Engineer: The target is the bacterial flagellar basal-body rod protein FlgC: MPLMSIFDVAGSAMTAQSQRMNVTASNLANAESVTGPDGQPYRAKQVVFQVNPVAGADVGGVKVAGVVDDPSPLKTVYDPKNPAANAQGYVTMPNVNPVEEMVNMISASRSYQANVEALNTAKTLMLKTLTVGQ

The starting design is an 82-residue minibinder: DSIKKENLSEKEQKFFLKEARKEIKKEPLLKKFIKKLAQNVDPNTPPSQHFNMSPEEFYKVGEKLAKMYEKVIKKIKKKRKQ

Co-folded model of the target and the binder:
């Protein structure tokens, strides 16, 4: 892989992973938000990625194509003590799985760090190439 | 080394949230990370500026998150056996 392609791939991947971490943080913060501004429970968000072609690379970087609602059904939980419970004692909860979100956050943070390391390696090799070329 | 996703009941997920928050409060670096994550990411702001963390600090964030996850999952599995 050419040095400039590594630089471009690592940079785009770092941005994508930062946005992925941000979305997982929002989902975790709202995992129990049963009443939003519209009176509806919070819906989990997903980041949609697309391949972002990078010059000189066979497999390019990635970029965020958008942030969308997770279409899965909201959870129904029996909690008759909850003020948001219906007449049968059930609460409609966000469709957030906090374990899955935390795993995703850990994965995204590790991917972000791997891209930082790739970028530092590419920078070091670029400096060596310029020095030798002298 | 991937982190195993555990299947938790709704009650266990609520416990997970509570315990994870408690563990994060013990770690100043994790508190800083989560606070910065709560802010909207500006696509024109470089990621290093958003987190205001050295590469070493950010590496430690990943390690501490994984250790915290494993610790809390271990507590939940221990409660299942009681």
């Amino acid at each position: 892989m050419p040095l400039m392609s590594i630089f471009d791939v690592a940079g785009s991947a770092m941005t994508a992973q930062s946005q992925r971490m941000n979305v997982t943080a929002s989902n975790l913060a709202n995992a129990e938000s049963v009443t939003g501004p519209d009176g509806q429970p919070y819906r989990a968000k997903q980041v949609v990625f697309q391949v972002n072609p990078v010059a000189g690379a066979d497999v390019g970087g990635v970029k965020v194509a958008g942030v969308v609602d997770d279409p899965s059904p909201l959870k129904t939980v029996y909690d008759p003590k909850n003020p948001a419970a219906n007449a049968q004692g059930y609460v409609t909860m966000p469709n957030v799985n906090p374990v899955e979100e935390m795993v995703n956050m850990i994965s995204a943070s590790r991917s972000y760090q791997a891209n930082v390391e790739a970028l530092n390696t590419a920078k070091t090799l670029m400096l060596k190439t310029l020095t030798v070329g002298q | 080394d991937s982190i195993k996703k555990e299947n938790l009941s709704e009650k266990e997920q609520k416990f997970f949230l509570k315990e994870a928050r408690k563990e994060i409060k013990k770690e100043p670096l994790l508190k800083k990370f989560i606070k910065k994550l709560a802010q909207n990411v500006d696509p024109n702001t470089p990621p290093s500026q958003h987190f205001n963390m050295s590469p070493e600090e950010f590496y430690k964030v990943g390690e501490k998150l994984a250790k915290m996850y494993e610790k809390v999952i271990k507590k939940i599995k221990k409660k299942r056996k009681q």

Where do they meet?

Analyst: Mostly along two helical stretches of FlgC, Ser18 to Asn30 and Pro98 to Val116, which mix nonpolar side chains with polar and charged ones. The binder covers them with three helices and adjoining loops. All structures and binding effects here are computed, and would take experiments to confirm. Each candidate is compared with the template, meaning the best design so far.

Engineer: What does F58N do in the binder's helix 3?

Analyst: Predicted binding is about the same, so the template stays. Asn58 keeps the phenylalanine's contact with target Tyr112 but loses Met21. Binder Phe51 moves against target Ser18 and Tyr112, which may compensate.

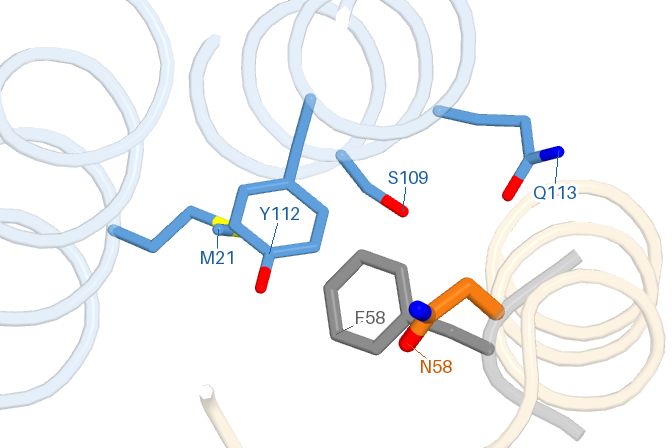
F58N near target Met21, Ser109, Tyr112 and Gln113, with the old side chain gray, the new one orange and target residues blue. These views use one predicted model apiece and draw its polar contacts as dashes; only those that persist from model to model count as bonds in the text.

Engineer: And L37S+L65A, in helices 2 and 3?

Analyst: The pair is expected to help, and this candidate becomes the template. Leu37 lies against target Met21, Ala25 and Met105, whereas the small, polar Ser37 keeps Ala25 and hydrogen-bonds to Asn22. Ala65 retains target Ile106 but gives up Met105. Elsewhere, binder Ile34 reaches target Ala29, and binder Glu63 forms a salt bridge with target Arg110. This comparison cannot credit either substitution alone.

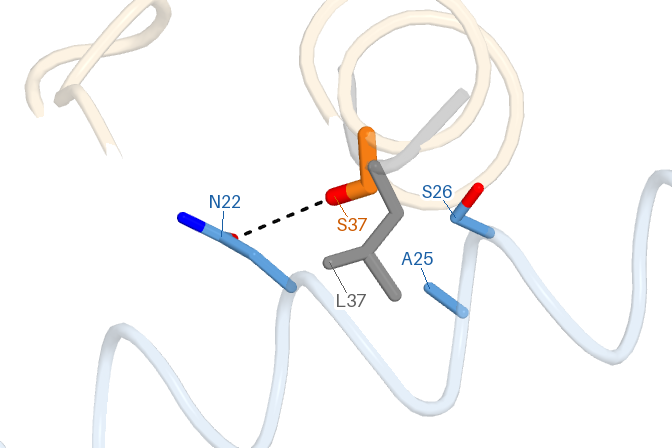
L37S beside target Asn22, Ala25 and Ser26, with the old binder laid onto the new pose.

Engineer: What about E10R+L17Q in helix 1?

Analyst: That candidate is predicted to bind far more weakly. Arg10 loses the glutamate's marginal contact with target Lys75. Gln17 hydrogen-bonds to target Glu32 and stays against Pro98, but lacks the leucine's contact with Ala31. Binder Gln13 also loses its hydrogen bond to target Lys75. Charge repulsion and poorer nonpolar packing could both contribute.

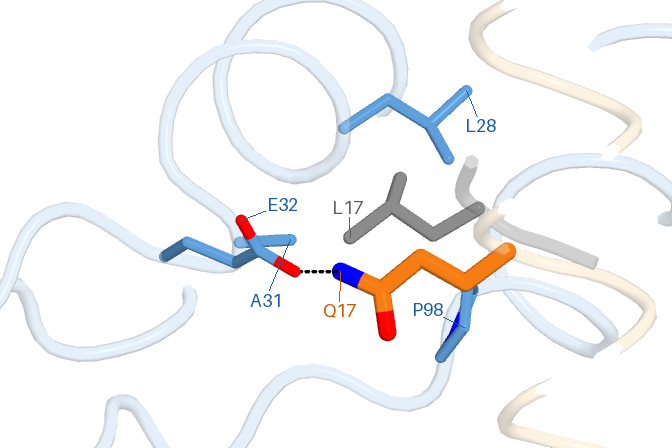
L17Q with target Leu28, Ala31, Glu32 and Pro98.

Engineer: How does L8M+F16Y fare, in the opening loop and helix 1?

Analyst: It is expected to hurt. Met8 still meets target Val99, and Tyr16 still covers target Pro98, Val99 and Met102, so the contacts don't explain the loss. The added hydroxyl may suit that nonpolar patch poorly, but its effect isn't isolated.

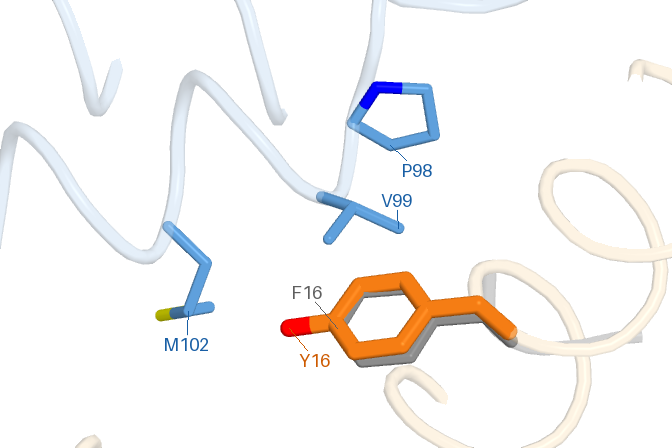
F16Y against target Pro98, Val99 and Met102.

Engineer: Take P43W+Y69V, in the loop after helix 2 and in helix 3.

Analyst: Much weaker binding is predicted. Where Pro43 only grazes target Val67, Trp43 spreads across Asn22, Val23, Ser26 and Val67. Replacing Tyr69 with valine keeps target Met102 and adds Ile106, but abandons Val99 and Val103. Losing that ring may be costly, or the tryptophan may fit badly despite its reach.

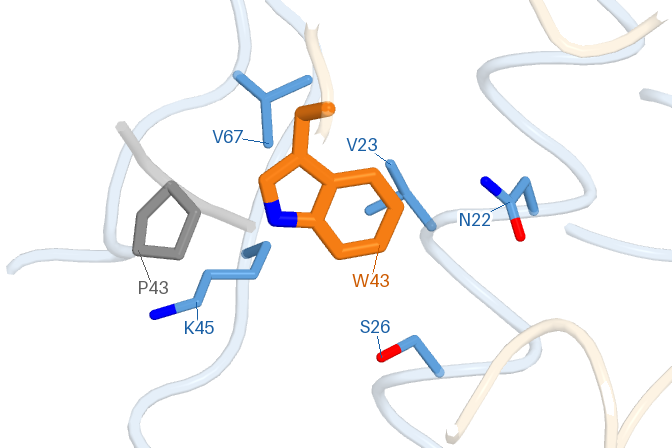
P43W near target Asn22, Val23, Ser26, Lys45 and Val67, with the old binder overlaid on the new pose.

Engineer: What happens with D1M+S37L, at the N-terminus and in helix 2?

Analyst: Together they are expected to hurt badly. In the template, Asp1 makes a backbone hydrogen bond to target Arg110, and Ser37 bonds to target Asn22. A leucine side chain cannot hydrogen-bond, but this candidate's placement is too uncertain to describe its contacts.

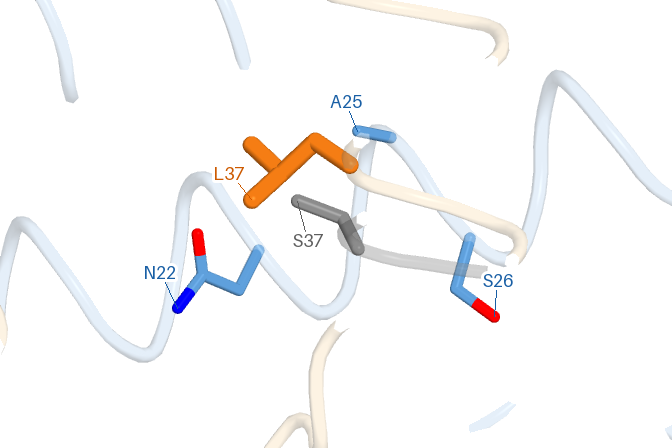
S37L with target Asn22, Ala25 and Ser26.

Engineer: And I34T alone, in helix 2?

Analyst: The binder is predicted to bind much more weakly. Ile34 rests on target Ala25 and Ala29, while the smaller, more polar threonine only brushes Ala29. The hydrogen bond from binder Ser37 to target Asn22 also disappears. Those short alanines probably need a substantial nonpolar partner to seat the helix.

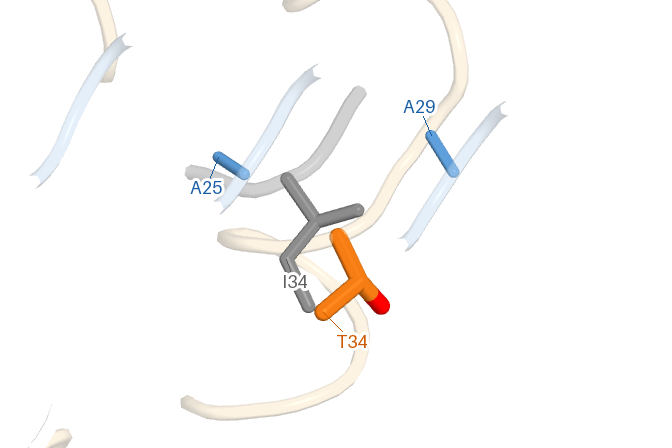
I34T opposite target Ala25 and Ala29.

Engineer: What does D42M do in the loop after helix 2?

Analyst: This candidate is predicted to bind more tightly, so Met42 joins Ser37 and Ala65 in the template. Neither aspartate nor methionine holds a lasting contact with FlgC here, leaving the gain unexplained. An effect on the loop's shape or charge is possible.

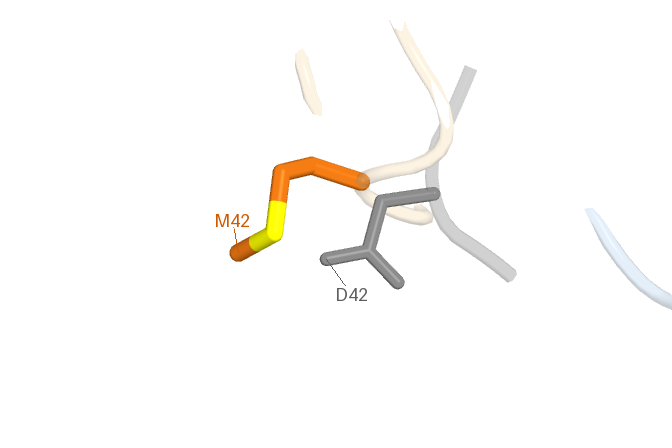
D42M, with no target residue close enough to draw.

Engineer: How about S37K+A65V?

Analyst: Little change is expected, and neither is kept. Lys37 gives up the serine's contacts with target Asn22 and Ala25, while Val65 extends beyond target Ile106 to Met102 and Met105. Binder Phe33 and Ile34 also reach that Met105. The extra packing may offset the lost hydrogen bond.

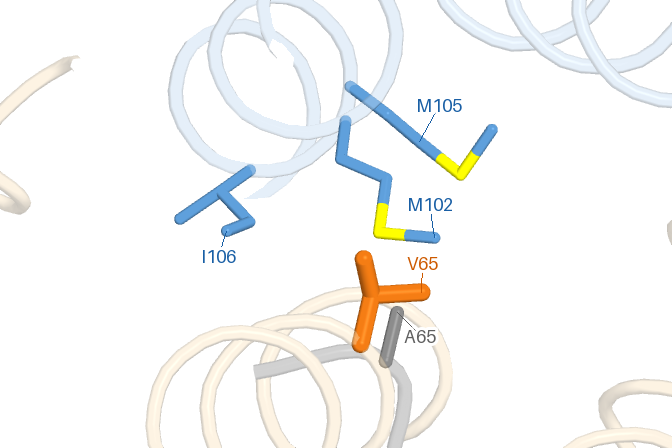
A65V among target Met102, Met105 and Ile106.

Engineer: What comes of A66F in helix 3?

Analyst: Predicted binding holds level, so Ala66 stays. Both side chains touch target Ile106. There seems to be room for a ring, but it finds no new partner.

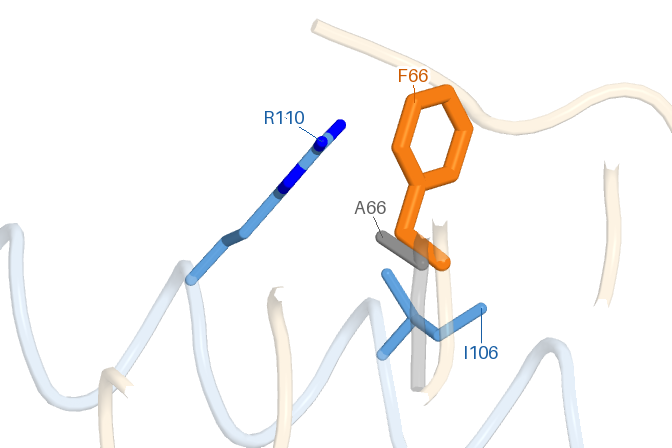
A66F near target Ile106 and Arg110.

Engineer: And the charge reversal E63K, in the same helix?

Analyst: It is expected neither to help nor to hurt. Lys63 loses the glutamate's salt bridge to target Arg110, and binder Asp1 loses its backbone bond to that arginine. These links apparently add little, perhaps because water competes for them.

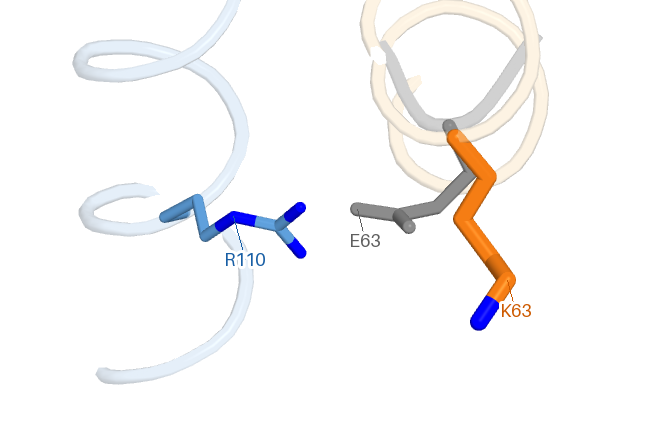
E63K beside target Arg110.

Engineer: What about D1M+A65L?

Analyst: The prediction is essentially unchanged, as is the template. Met1 preserves the backbone bond to target Arg110, and Leu65 adds target Met105 to the alanine's contact with Ile106. Unless the two effects cancel, this points to position 37 as the main influence in both L37S+L65A and D1M+S37L.

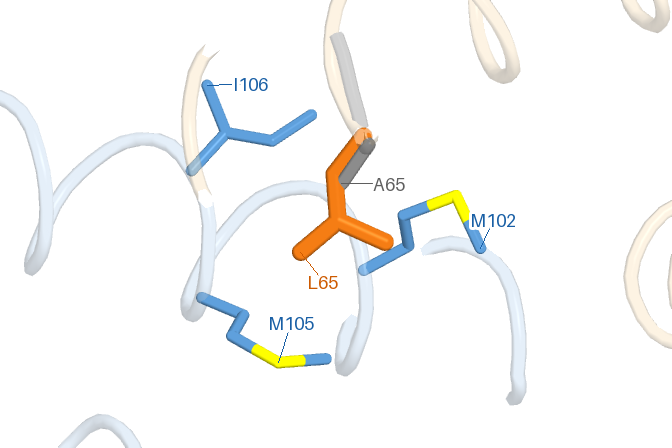
A65L with target Met102, Met105 and Ile106.

Engineer: How does I34T+A66D compare?

Analyst: It is predicted to bind far more weakly. Thr34 merely skims target Ala25 and Ala29, where isoleucine sits against Ala29. Asp66 keeps target Ile106 and forms a salt bridge with Arg110, but binder Glu63 loses its own bridge and binder Ala65 leaves target Ile106. Since I34T alone is expected to hurt greatly, the aspartate's share is unclear.

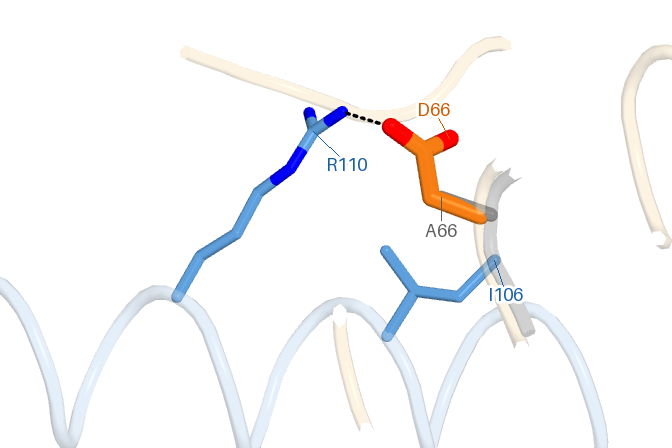
A66D beside target Ile106 and Arg110.

Engineer: And Q49E, in the loop before helix 3?

Analyst: No real difference is predicted, so Gln49 remains. Neither residue engages FlgC consistently. Contacts shift elsewhere, with binder Met42 reaching target Gln19 and binder Pro55 leaving target Tyr112, to no apparent net effect.

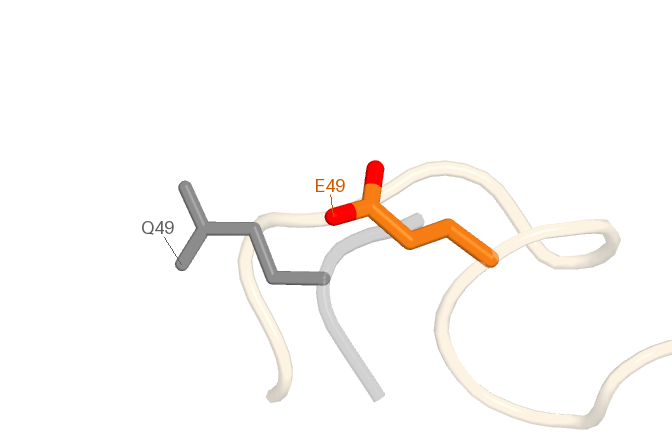
Q49E with the old binder overlaid on the new pose and no target residue near enough to draw.

Engineer: What does E63W do?

Analyst: It is expected to be neutral and isn't carried forward. The salt bridge to target Arg110 goes, and tryptophan finds no stable partner. As with lysine, the bridge looks dispensable.

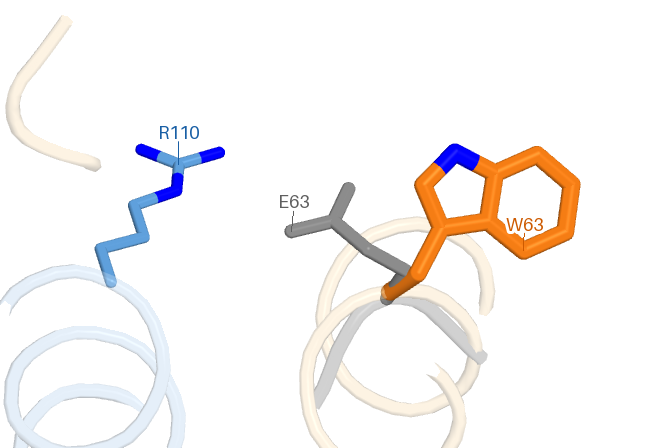
E63W near target Arg110.

Engineer: How about Y59F in helix 3?

Analyst: Predicted binding stays about where it is. Either ring lies against target Gln113, suggesting that the tyrosine hydroxyl contributes little.

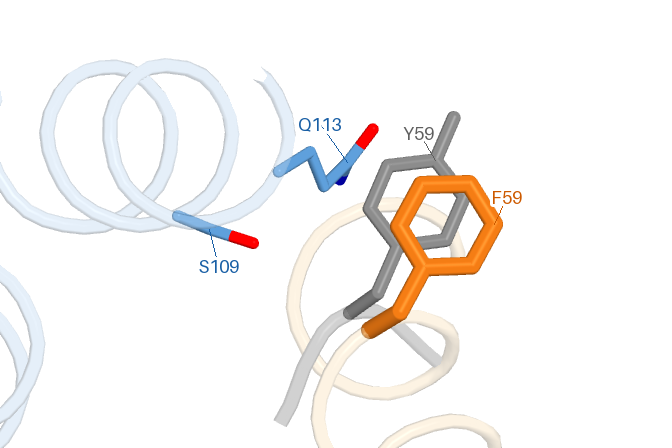
Y59F with target Ser109 and Gln113.

Engineer: And Y59I?

Analyst: This substitution is expected to help, and it enters the template. Ile59 keeps target Gln113 and also meets Tyr112, while binder Glu63 loses its bridge to target Arg110. A branched aliphatic side chain may fit this spot better than either aromatic ring.

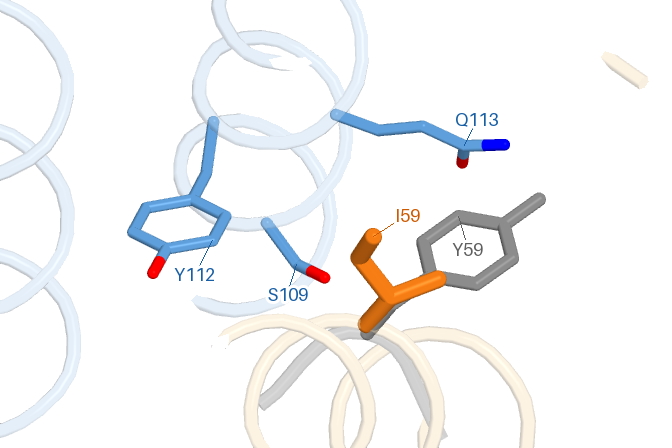
Y59I with target Ser109, Tyr112 and Gln113.

Engineer: Which design comes out best overall?

Analyst: The one carrying L37S+D42M+Y59I+L65A, predicted to bind far more tightly than the start, with a confidently modelled interface: DSIKKENLSEKEQKFFLKEARKEIKKEPLLKKFIKKSAQNVMPNTPPSQHFNMSPEEFIKVGEKAAKMYEKVIKKIKKKRKQ

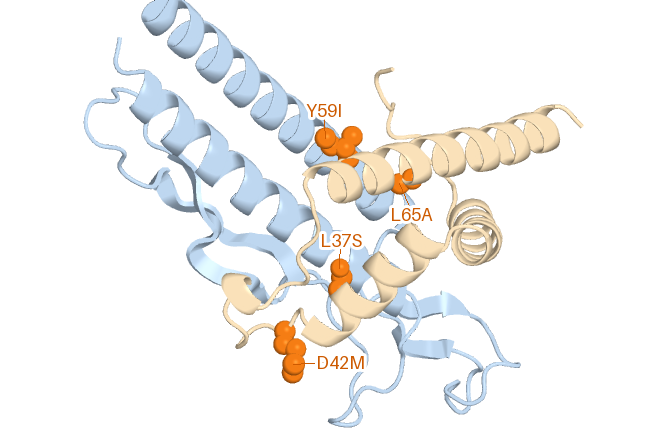
The whole final complex, with FlgC pale blue, the binder pale orange and side chains that differ from the start as orange spheres.

Engineer: So what does FlgC want from a binder?

Analyst: The predictions favor nonpolar coverage of both helical stretches. The clearest cases are binder Ile34 by target Ala25 and Ala29, and binder Ile59 by target Tyr112 and Gln113. They also favor keeping binder Phe16, Leu17 and Tyr69 over the patch from target Pro98 to Val103, though that evidence comes from paired substitutions.

At binder position 37, a small polar residue facing target Asn22 appears preferable to leucine, although lysine is tolerated alongside Val65. Methionine is favored over aspartate at 42, without a clear structural reason. Binder positions 49, 58, 63 and 65 look permissive, 66 accepts phenylalanine, and salt bridges to target Arg110 seem to offer little.

Above all, the predictions argue against threonine at 34, and against the pairs E10R+L17Q, P43W+Y69V and D1M+S37L, with L8M+F16Y a lesser liability. They favor preserving the nonpolar packing before adding contacts around it.